# Binding along the cleft of a subtilisin-like peptidase

A peptidase cleft poses a mixed chemical problem: a binder must satisfy exposed backbone groups with well-aligned hydrogen bonds while fitting its side chains against walls that are partly polar and partly nonpolar. Here the target was a peptidase S8/S53 domain-containing protein from Bacillaceae, and its partner was a 67-residue minibinder.

Target sequence: MKNKKYIYIALAISIILTGGFISYKKYNSYLDSGLYGKPLKQINADKILPYDKQITSKIAVIDTGVKLDNTFLEKSIIKQEYTDQMSQSSQQSHGTMVTGILTSNGNGHSGPGGLIPKSNILSIQTGTDLGMSSKQLIQAINIAIDNNVKIINISLGTTKDSPELQTVIKKALEKDITIVASAGNNGNSINYYPAAYEGVISVGSINEKKEISNSLNLSNINIFAPGENLLTTTANKKEQDYFTGNSAATPVITSIVAVMITENPNLTNSDIKSILVSSADTKTYKSNEIKIVNLKNALKKASIKNQKA

Starting binder: MKDKSVTVKKKGVTVTYKVIPKGENDAEFIVETKDGAFVLPGANRKMILDMIANLEKSAKKYLDLFQ

Modelled complex:
């Protein structure tokens, strides 16, 4: 029967169109709930971030490098330097995800949007997604210093506390560079460096319920930020995905530091660390107090620091 | 998902690579030597699966970083 055939064709088309509409709604909800949704509200940043002004500070990202041909990074200002034995063909997944949180140029509907899209990034490819040597980490910090960066993001760590690493971190801090580093995700009280060094801002991750991992060493974490399911760029040209961990929370804090310095260029690295901690929201979690960053409060304190009444 | 590791040796240098899952979409990537460990404390699912599938091959490619 011809009429029954046309009825089945029309039903099939309706199912396809309904499926397409449902997928469209889920995709838009996915984008809307990325960096711009609940993570920004948790830190009182949803009316400030993404930041719409030019960031005045050069930011070094010491990581596994960036896949520069990702389409959501095409408008980003990223210069890439390499430590010994690194090249563009190295594994770069971790570094691309970290950097995308800072400066990707999606809008939350057609790609991931970074928190400070108008920023100047010095990407220093220091190792691969499989790790790096202490020599490369030290070299990367010296490259950052020699490029006169104001902020260093280090979404990684080492368990080795060495005199050489201490020396290069001290040199950066003495030049008034702000170092923002990931804490470890290990519950056995092992320190990760450089996060555990005096003067470095040590970052831990919260989820959408403001919960932390049971395996965190809380004594060495200065500040917490959202770091679960943050939408960002991947190492594939047109791809985006969610990124989770202390590595994802660290660039959130770096973005806030960059905004603080842009709003008050007279802040020292010591001022920045002190303001981040003193302006934070305090939450009790399993009998411990944690400090969750509060951007609105941090900017209020930053605006009056080093000003005469 | 369970911890995965591989140990590679070259010219007296021993390197252990580990993937420690922290959840479906979270992991730590660890490179251990006699001098300590380096840690990448964050991931997505694809990175975790790719690392596990290619751990020995990738570790052999980059072993020179630890000599």
């Amino acid at each position: 029967m011809k009429n029954k055939k046309y009825i089945y064709i029309a039903l099939a088309i309706s199912i396809i169109l309904t499926g397409g509409f449902i997928s469209y709604k889920k995709y838009n909800s996915y984008l809307d709930s990325g960096l711009y949704g609940k993570p920004l509200k948790q830190i009182n940043a949803d009316k400030i971030l993404p930041y719409d002004k030019q960031i005045t500070s050069k930011i070094a990202v010491i990581d596994t490098g960036v896949k520069l041909d990702n389409t959501f990074l095409e408008k980003s200002i990223i210069k890439q330097e390499y430590t010994d034995q690194m090249s563009q063909s190295s594994q770069q997944s971790h570094g691309t995800m970290v950097t995308g949180i800072l400066t990707s140029n999606g809008n939350g509907h057609s790609g991931p949007g970074g928190l400070i899209p108008k920023s100047n990034i010095l990407s220093i490819q220091t190792g691969t997604d499989l790790g790096m040597s202490s020599k490369q980490l030290i070299q990367a910090i010296n490259i950052a210093i020699d490029n006169n960066v104001k902020i260093i993001n280090i979404s990684l760590g080492t368990t080795k506390d060495s005199p050489e690493l201490q020396t290069v971190i001290k040199k950066a801090l003495e030049k008034d560079i702000t170092i923002v580093a990931s804490a470890g995700n290990n519950g056995n009280s092992i320190n990760y460096y450089p996060a555990a060094y005096e003067g470095v801002i040590s970052v831990g991750s919260i989820n959408e319920k403001k919960e932390i991992s049971n395996s965190l060493n809380l004594s060495n974490i200065n500040i917490f930020a959202p770091g679960e399911n943050l939408l960002t760029t991947t190492a594939n040209k047109k791809e985006q995905d969610y990124f989770t961990g202390n590595s994802a929370a660290t660039p959130v804090i770096t973005s806030i530091v960059a905004v603080m310095i842009t709003e008050n260029p007279n802040l020292t690295n010591s001022d920045i660390k002190s303001i981040l901690v003193s302006s934070a929201d305090t939450k009790t979690y399993k009998s411990n107090e944690i400090k969750i960053v509060n951007l609105k409060n941090a900017l209020k304190k930053a605006s009056i620091k080093n000003q005469k009444a | 998902m369970k911890d995965k590791s591989v140990t590679v040796k070259k010219k007296g240098v021993t390197v252990t690579y580990k993937v420690i899952p922290k959840g479906e979409n979270d992991a730590e990537f660890i490179v251990e030597t006699k001098d300590g460990a380096f840690v990448l404390p964050g991931a997505n699912r694809k990175m975790i699966l790719d690392m596990i599938a290619n751990l020995e091959k990738s570790a052999k490619k980059y072993l020179d970083l630890f000599q």

The binder's fourth strand paired with the target backbone at Gly157 and Thr159, the following loop ran past target Thr244 and Ser247, and the binder's helix lay against target Leu130. All structures and binding effects were computed rather than measured, and may be mistaken.

## The helix and the cleft margins

When Ser58Asn was introduced into the starting binder, predicted binding improved. This helix position rested against target Leu130 with either side chain. The longer amide may have fitted that surface better, but no new contact explained the gain. Asn58 was carried forward.

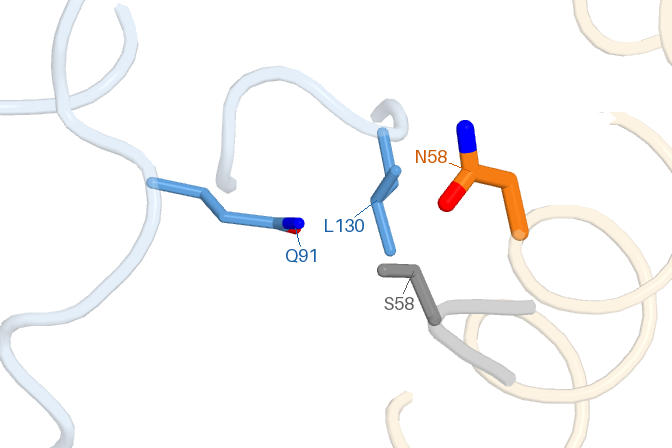
Ser58Asn beside target Gln91 and Leu130, with the old side chain gray, the new one orange and target residues blue. Each close-up shows one of several predicted models, with close polar atoms joined by dashes; the text counts only contacts that most of the models share.

Introducing Asn44Trp/Met47Ile lowered the computed affinity relative to the best design so far. In the loop, tryptophan spread across target Ser93, His94, Met97 and Phe243, but gave up asparagine's hydrogen bond to target Asp241. On the helix, the shorter, branched isoleucine lost methionine's contacts, including target His94 and Asp129. Either change could have been responsible, and both were dropped.

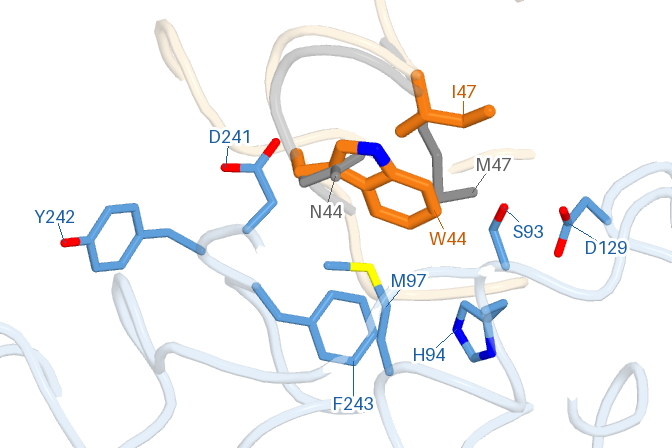
Asn44Trp/Met47Ile among target Ser93, His94, Met97, Asp129, Asp241 and Phe243.

In the Lys22Gln/Tyr62Val variant, the binder's modelled hold was essentially unchanged. Glutamine on the second strand still hydrogen-bonded to target Asn185, though it lacked lysine's bond to target Ser215. Valine on the helix touched target Leu130, whereas tyrosine had met Gly131 and the Met132 backbone. The new contacts may have offset the losses, and the pair was not kept.

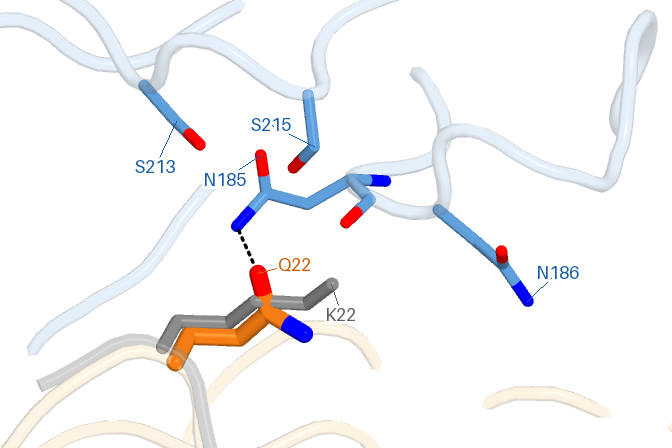
Lys22Gln with target Asn185, Asn186, Ser213 and Ser215.

## The cleft loop and the surface around target Leu130

The Ala43Leu variant was predicted to bind far less tightly than the best design so far. Alanine in this loop had made a backbone hydrogen bond with target Thr244, which leucine only grazed. Binder Lys22 also lost its bond to target Asn185, and binder Phe38 left target Ser133 and Ser134, suggesting that the added bulk shifted the binder. Alanine stayed.

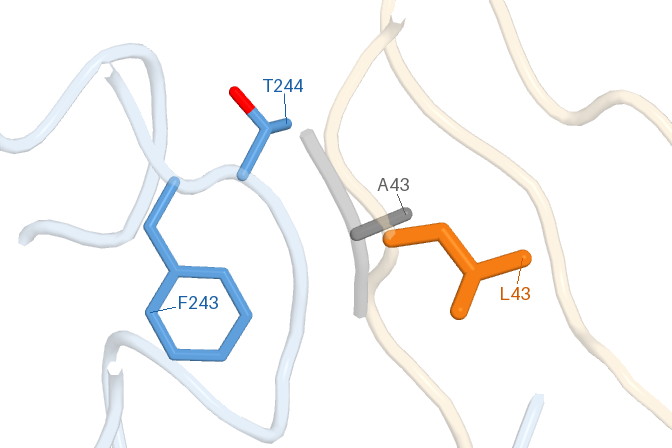
Ala43Leu beside target Phe243 and Thr244.

Tyr17Trp/Val31Tyr was expected to leave the binder about as able to bind as before. From the second and third strands, tryptophan and tyrosine added hydrogen bonds to the target backbone at Leu130 and Asp129, respectively. Such bonds may only have repaid the cost of removing water from the polar groups. Neither change was adopted.

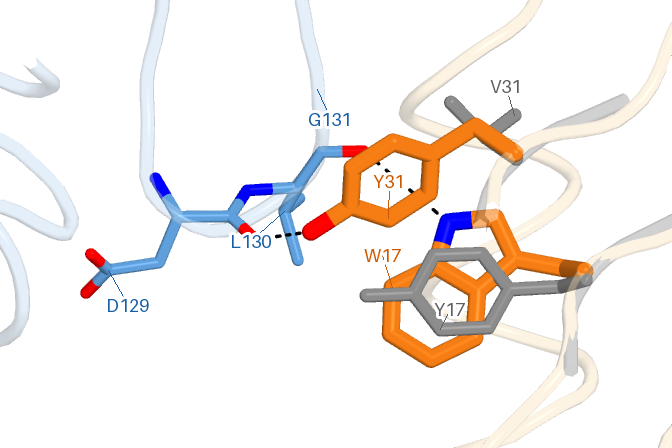
Tyr17Trp/Val31Tyr with target Asp129, Leu130 and Gly131.

Carrying Gly42Thr/Phe66Ala, the binder formed a much weaker predicted interaction. Threonine pressed against target His94 where the loop's glycine had merely skimmed the cleft, and neighbouring binder Pro41 lost its backbone bond to target Asn246. Alanine on the helix gave up phenylalanine's contacts with target Met86, Gly131, Met132 and Gln136. Crowding in the loop was plausible but could not be separated from this lost packing, and both changes were discarded.

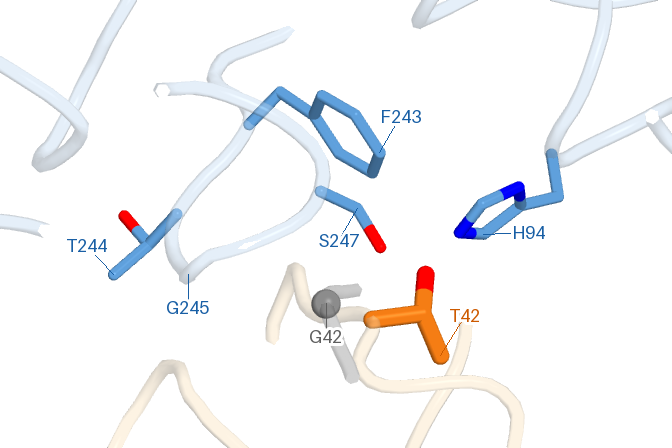
Gly42Thr among target His94, Phe243, Thr244, Gly245 and Ser247.

When Tyr17Met was introduced into the best design so far, computed binding improved. Methionine touched target Leu130 more lightly than tyrosine had, and binder Met47 and Met51 lost contact with target Asp129, while binder Pro41 gained target Ser155 and Leu156. A flexible chain in place of a rigid ring may have let the binder settle into the cleft. Met17 was retained.

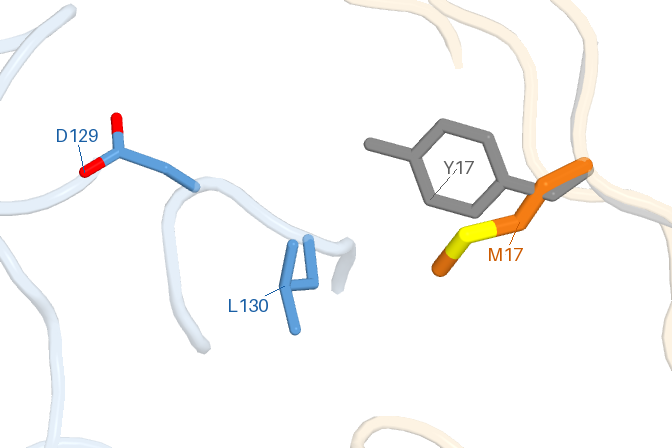
Tyr17Met beside target Asp129 and Leu130.

Introducing Asn44Ser/Phe66Ile raised the predicted affinity further. Serine kept the contact with target Met97 without bonding to Asp241, and isoleucine only brushed target Met86, where phenylalanine had also reached Gly131 and Met132. Binder Tyr62 gained a bond to the target Met132 backbone, but the contacts offered no full explanation. Both changes went forward, their separate contributions unknown.

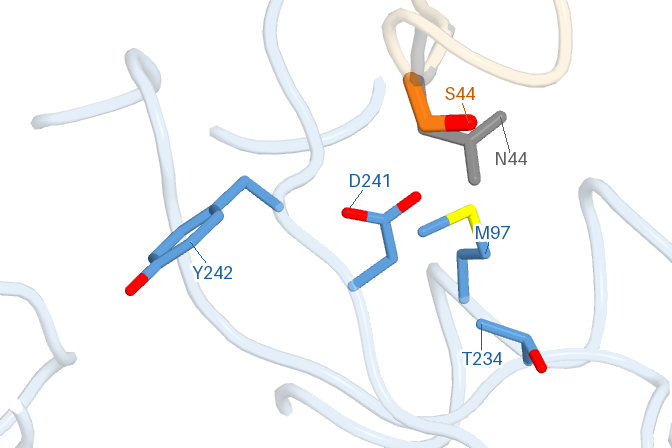
Asn44Ser with target Met97, Thr234, Asp241 and Tyr242.

In the Ala43Tyr variant, the modelled hold on the target was weaker. The backbone bond to target Thr244 survived, but binder Lys22, Glu28 and Pro41 lost contacts with target Ser215, Tyr192 and Ser155, respectively. A larger residue again seemed to disturb the fit elsewhere, and it was rejected.

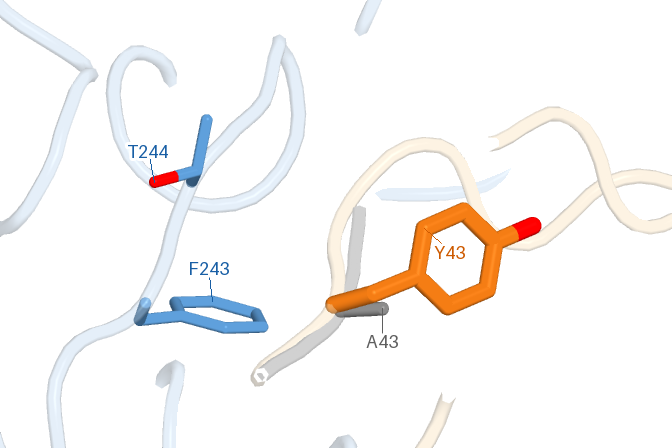
Ala43Tyr beside target Phe243 and Thr244.

## The paired strand and its flanking loops

The Glu28Asp/Leu40Tyr complex was computed to be about as tight as that of the best design so far. On the fourth strand, tyrosine kept leucine's contacts with target Thr64, His94 and Leu156 and added hydrogen bonds to the target backbone at Thr128 and Gly131. On the third, the shorter aspartate lost glutamate's bond to target Tyr192. Gain and loss may have cancelled in this round, and neither change was kept.

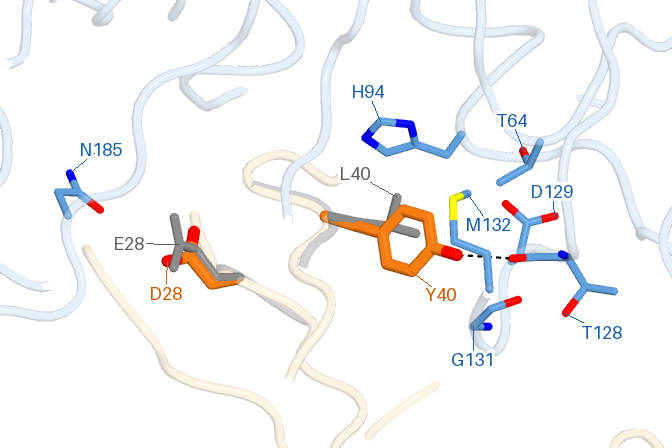
Glu28Asp/Leu40Tyr with target Thr64, His94, Thr128, Gly131, Met132 and Asn185.

Asp35Pro/Ala43Leu was predicted to leave the binder far less able to bind. The variant could not be placed reliably on the target, so its contacts were unknown. Proline removed a loop carboxylate that had formed a salt bridge with target Lys160, at a position also hydrogen-bonded to target Ser134. Since Ala43Leu had already been very costly alone, proline's share remained uncertain. The pair was dropped.

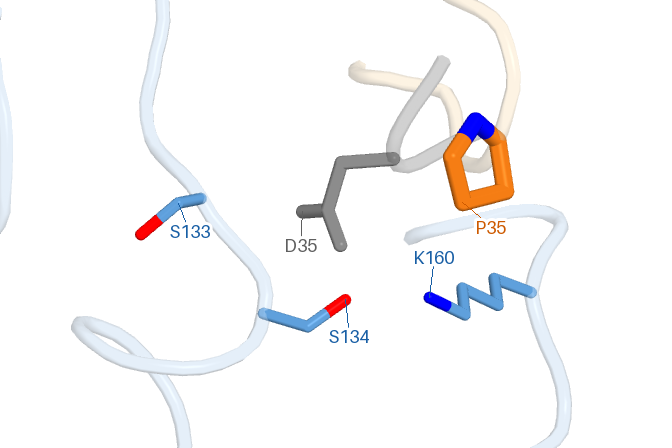
Asp35Pro, with the variant laid onto the earlier design's pose, near target Ser133, Ser134 and Lys160.

Carrying Pro41Leu/Met47His, the binder made a weaker modelled interaction than the best design so far. Leucine preserved the backbone bonds to target Asn246 and Ser247 and reached Ser182 and Tyr192, while histidine met target Ser93 instead of methionine's partner, His94. Losing proline's rigidity or methionine's nonpolar packing could have mattered, and neither change was retained.

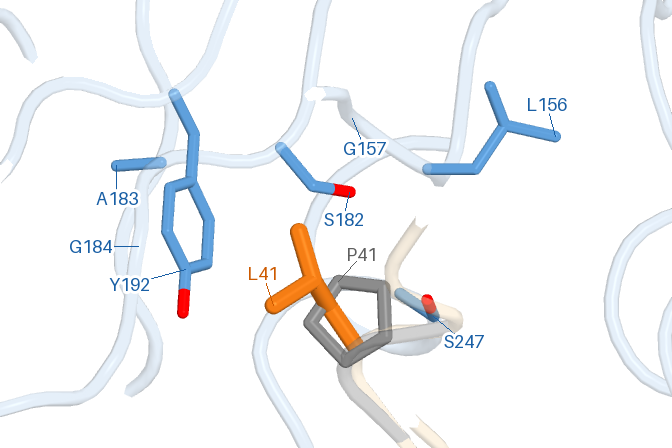
Pro41Leu among target Leu156, Gly157, Ser182, Tyr192 and Ser247.

When Val39Trp was introduced, predicted binding declined. The fourth strand kept its backbone bond to target Gly157, and the indole added target Gly184 and Asn186 to valine's contact with Tyr192. However, binder Glu28 lost both its packing and its hydrogen bond with that tyrosine, suggesting that the large ring displaced a useful neighbour. Valine remained.

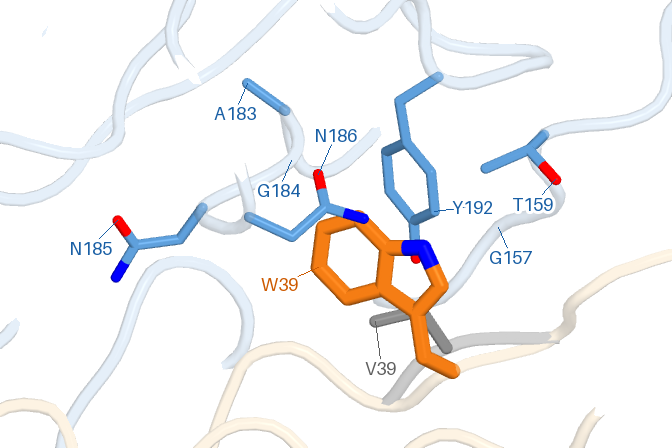
Val39Trp with target Gly157, Gly184, Asn186 and Tyr192.

Introducing Ala43Arg lowered the expected affinity. The backbone bond to target Thr244 persisted, but arginine added no contact, binder Lys22 lost its bonds to target Asn185 and Ser215, and binder Glu28 no longer lay against target Tyr192. The change was rejected. Aliphatic, aromatic and charged replacements had all fared worse here, pointing to size as the likely difficulty.

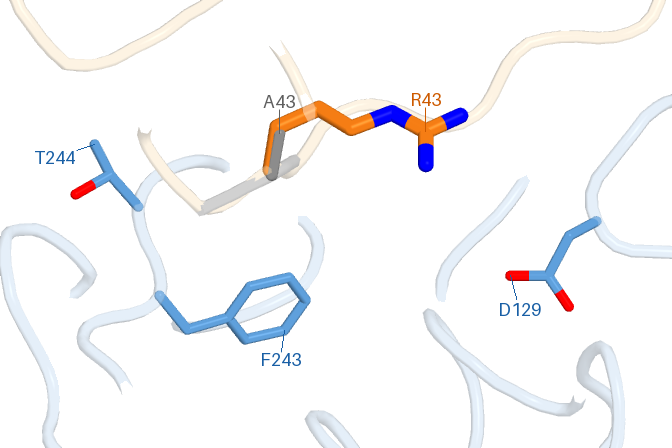
Ala43Arg near target Asp129, Phe243 and Thr244.

## The interface as a whole

The best design overall carried Tyr17Met/Asn44Ser/Ser58Asn/Phe66Ile and was predicted to bind far better than the starting binder.

Final binder: MKDKSVTVKKKGVTVTMKVIPKGENDAEFIVETKDGAFVLPGASRKMILDMIANLEKNAKKYLDLIQ

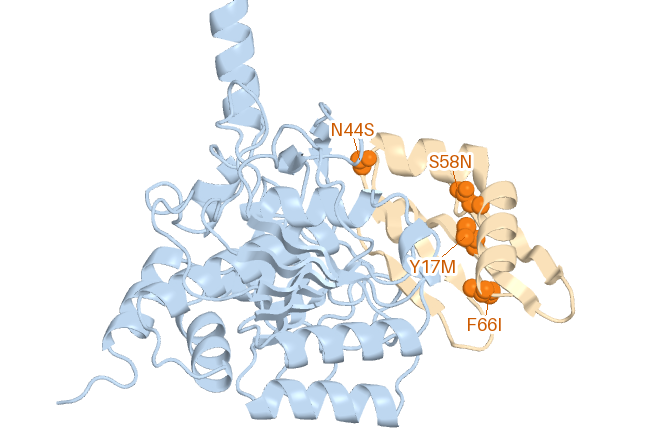
The final complex, with the target pale blue, the binder pale orange and side chains that differ from the start as orange spheres.

The predictions favored a binder anchored through its backbone, with Ala37, Val39, Pro41, Gly42 and Ala43 hydrogen-bonded along the cleft, and Phe38 and Leu40 supplying nonpolar packing. Polar side chains secured the margins: binder Lys22 reached target Asn185 and Ser215, binder Glu28 met target Tyr192, and binder Asp35 paired with target Lys160. Near target Leu130, the preferred binder residues were flexible Met17 and polar Asn58, while the smaller Ser44 and Ile66 were favored as a pair.

Above all, the predictions argued for keeping binder position 43 small, and they also disfavored tryptophan at 39. Paired changes gave more tentative support to keeping Pro41, Gly42 and Met47. Added hydrogen bonds or aromatic surface brought no dependable predicted benefit, particularly where existing contacts were lost in exchange.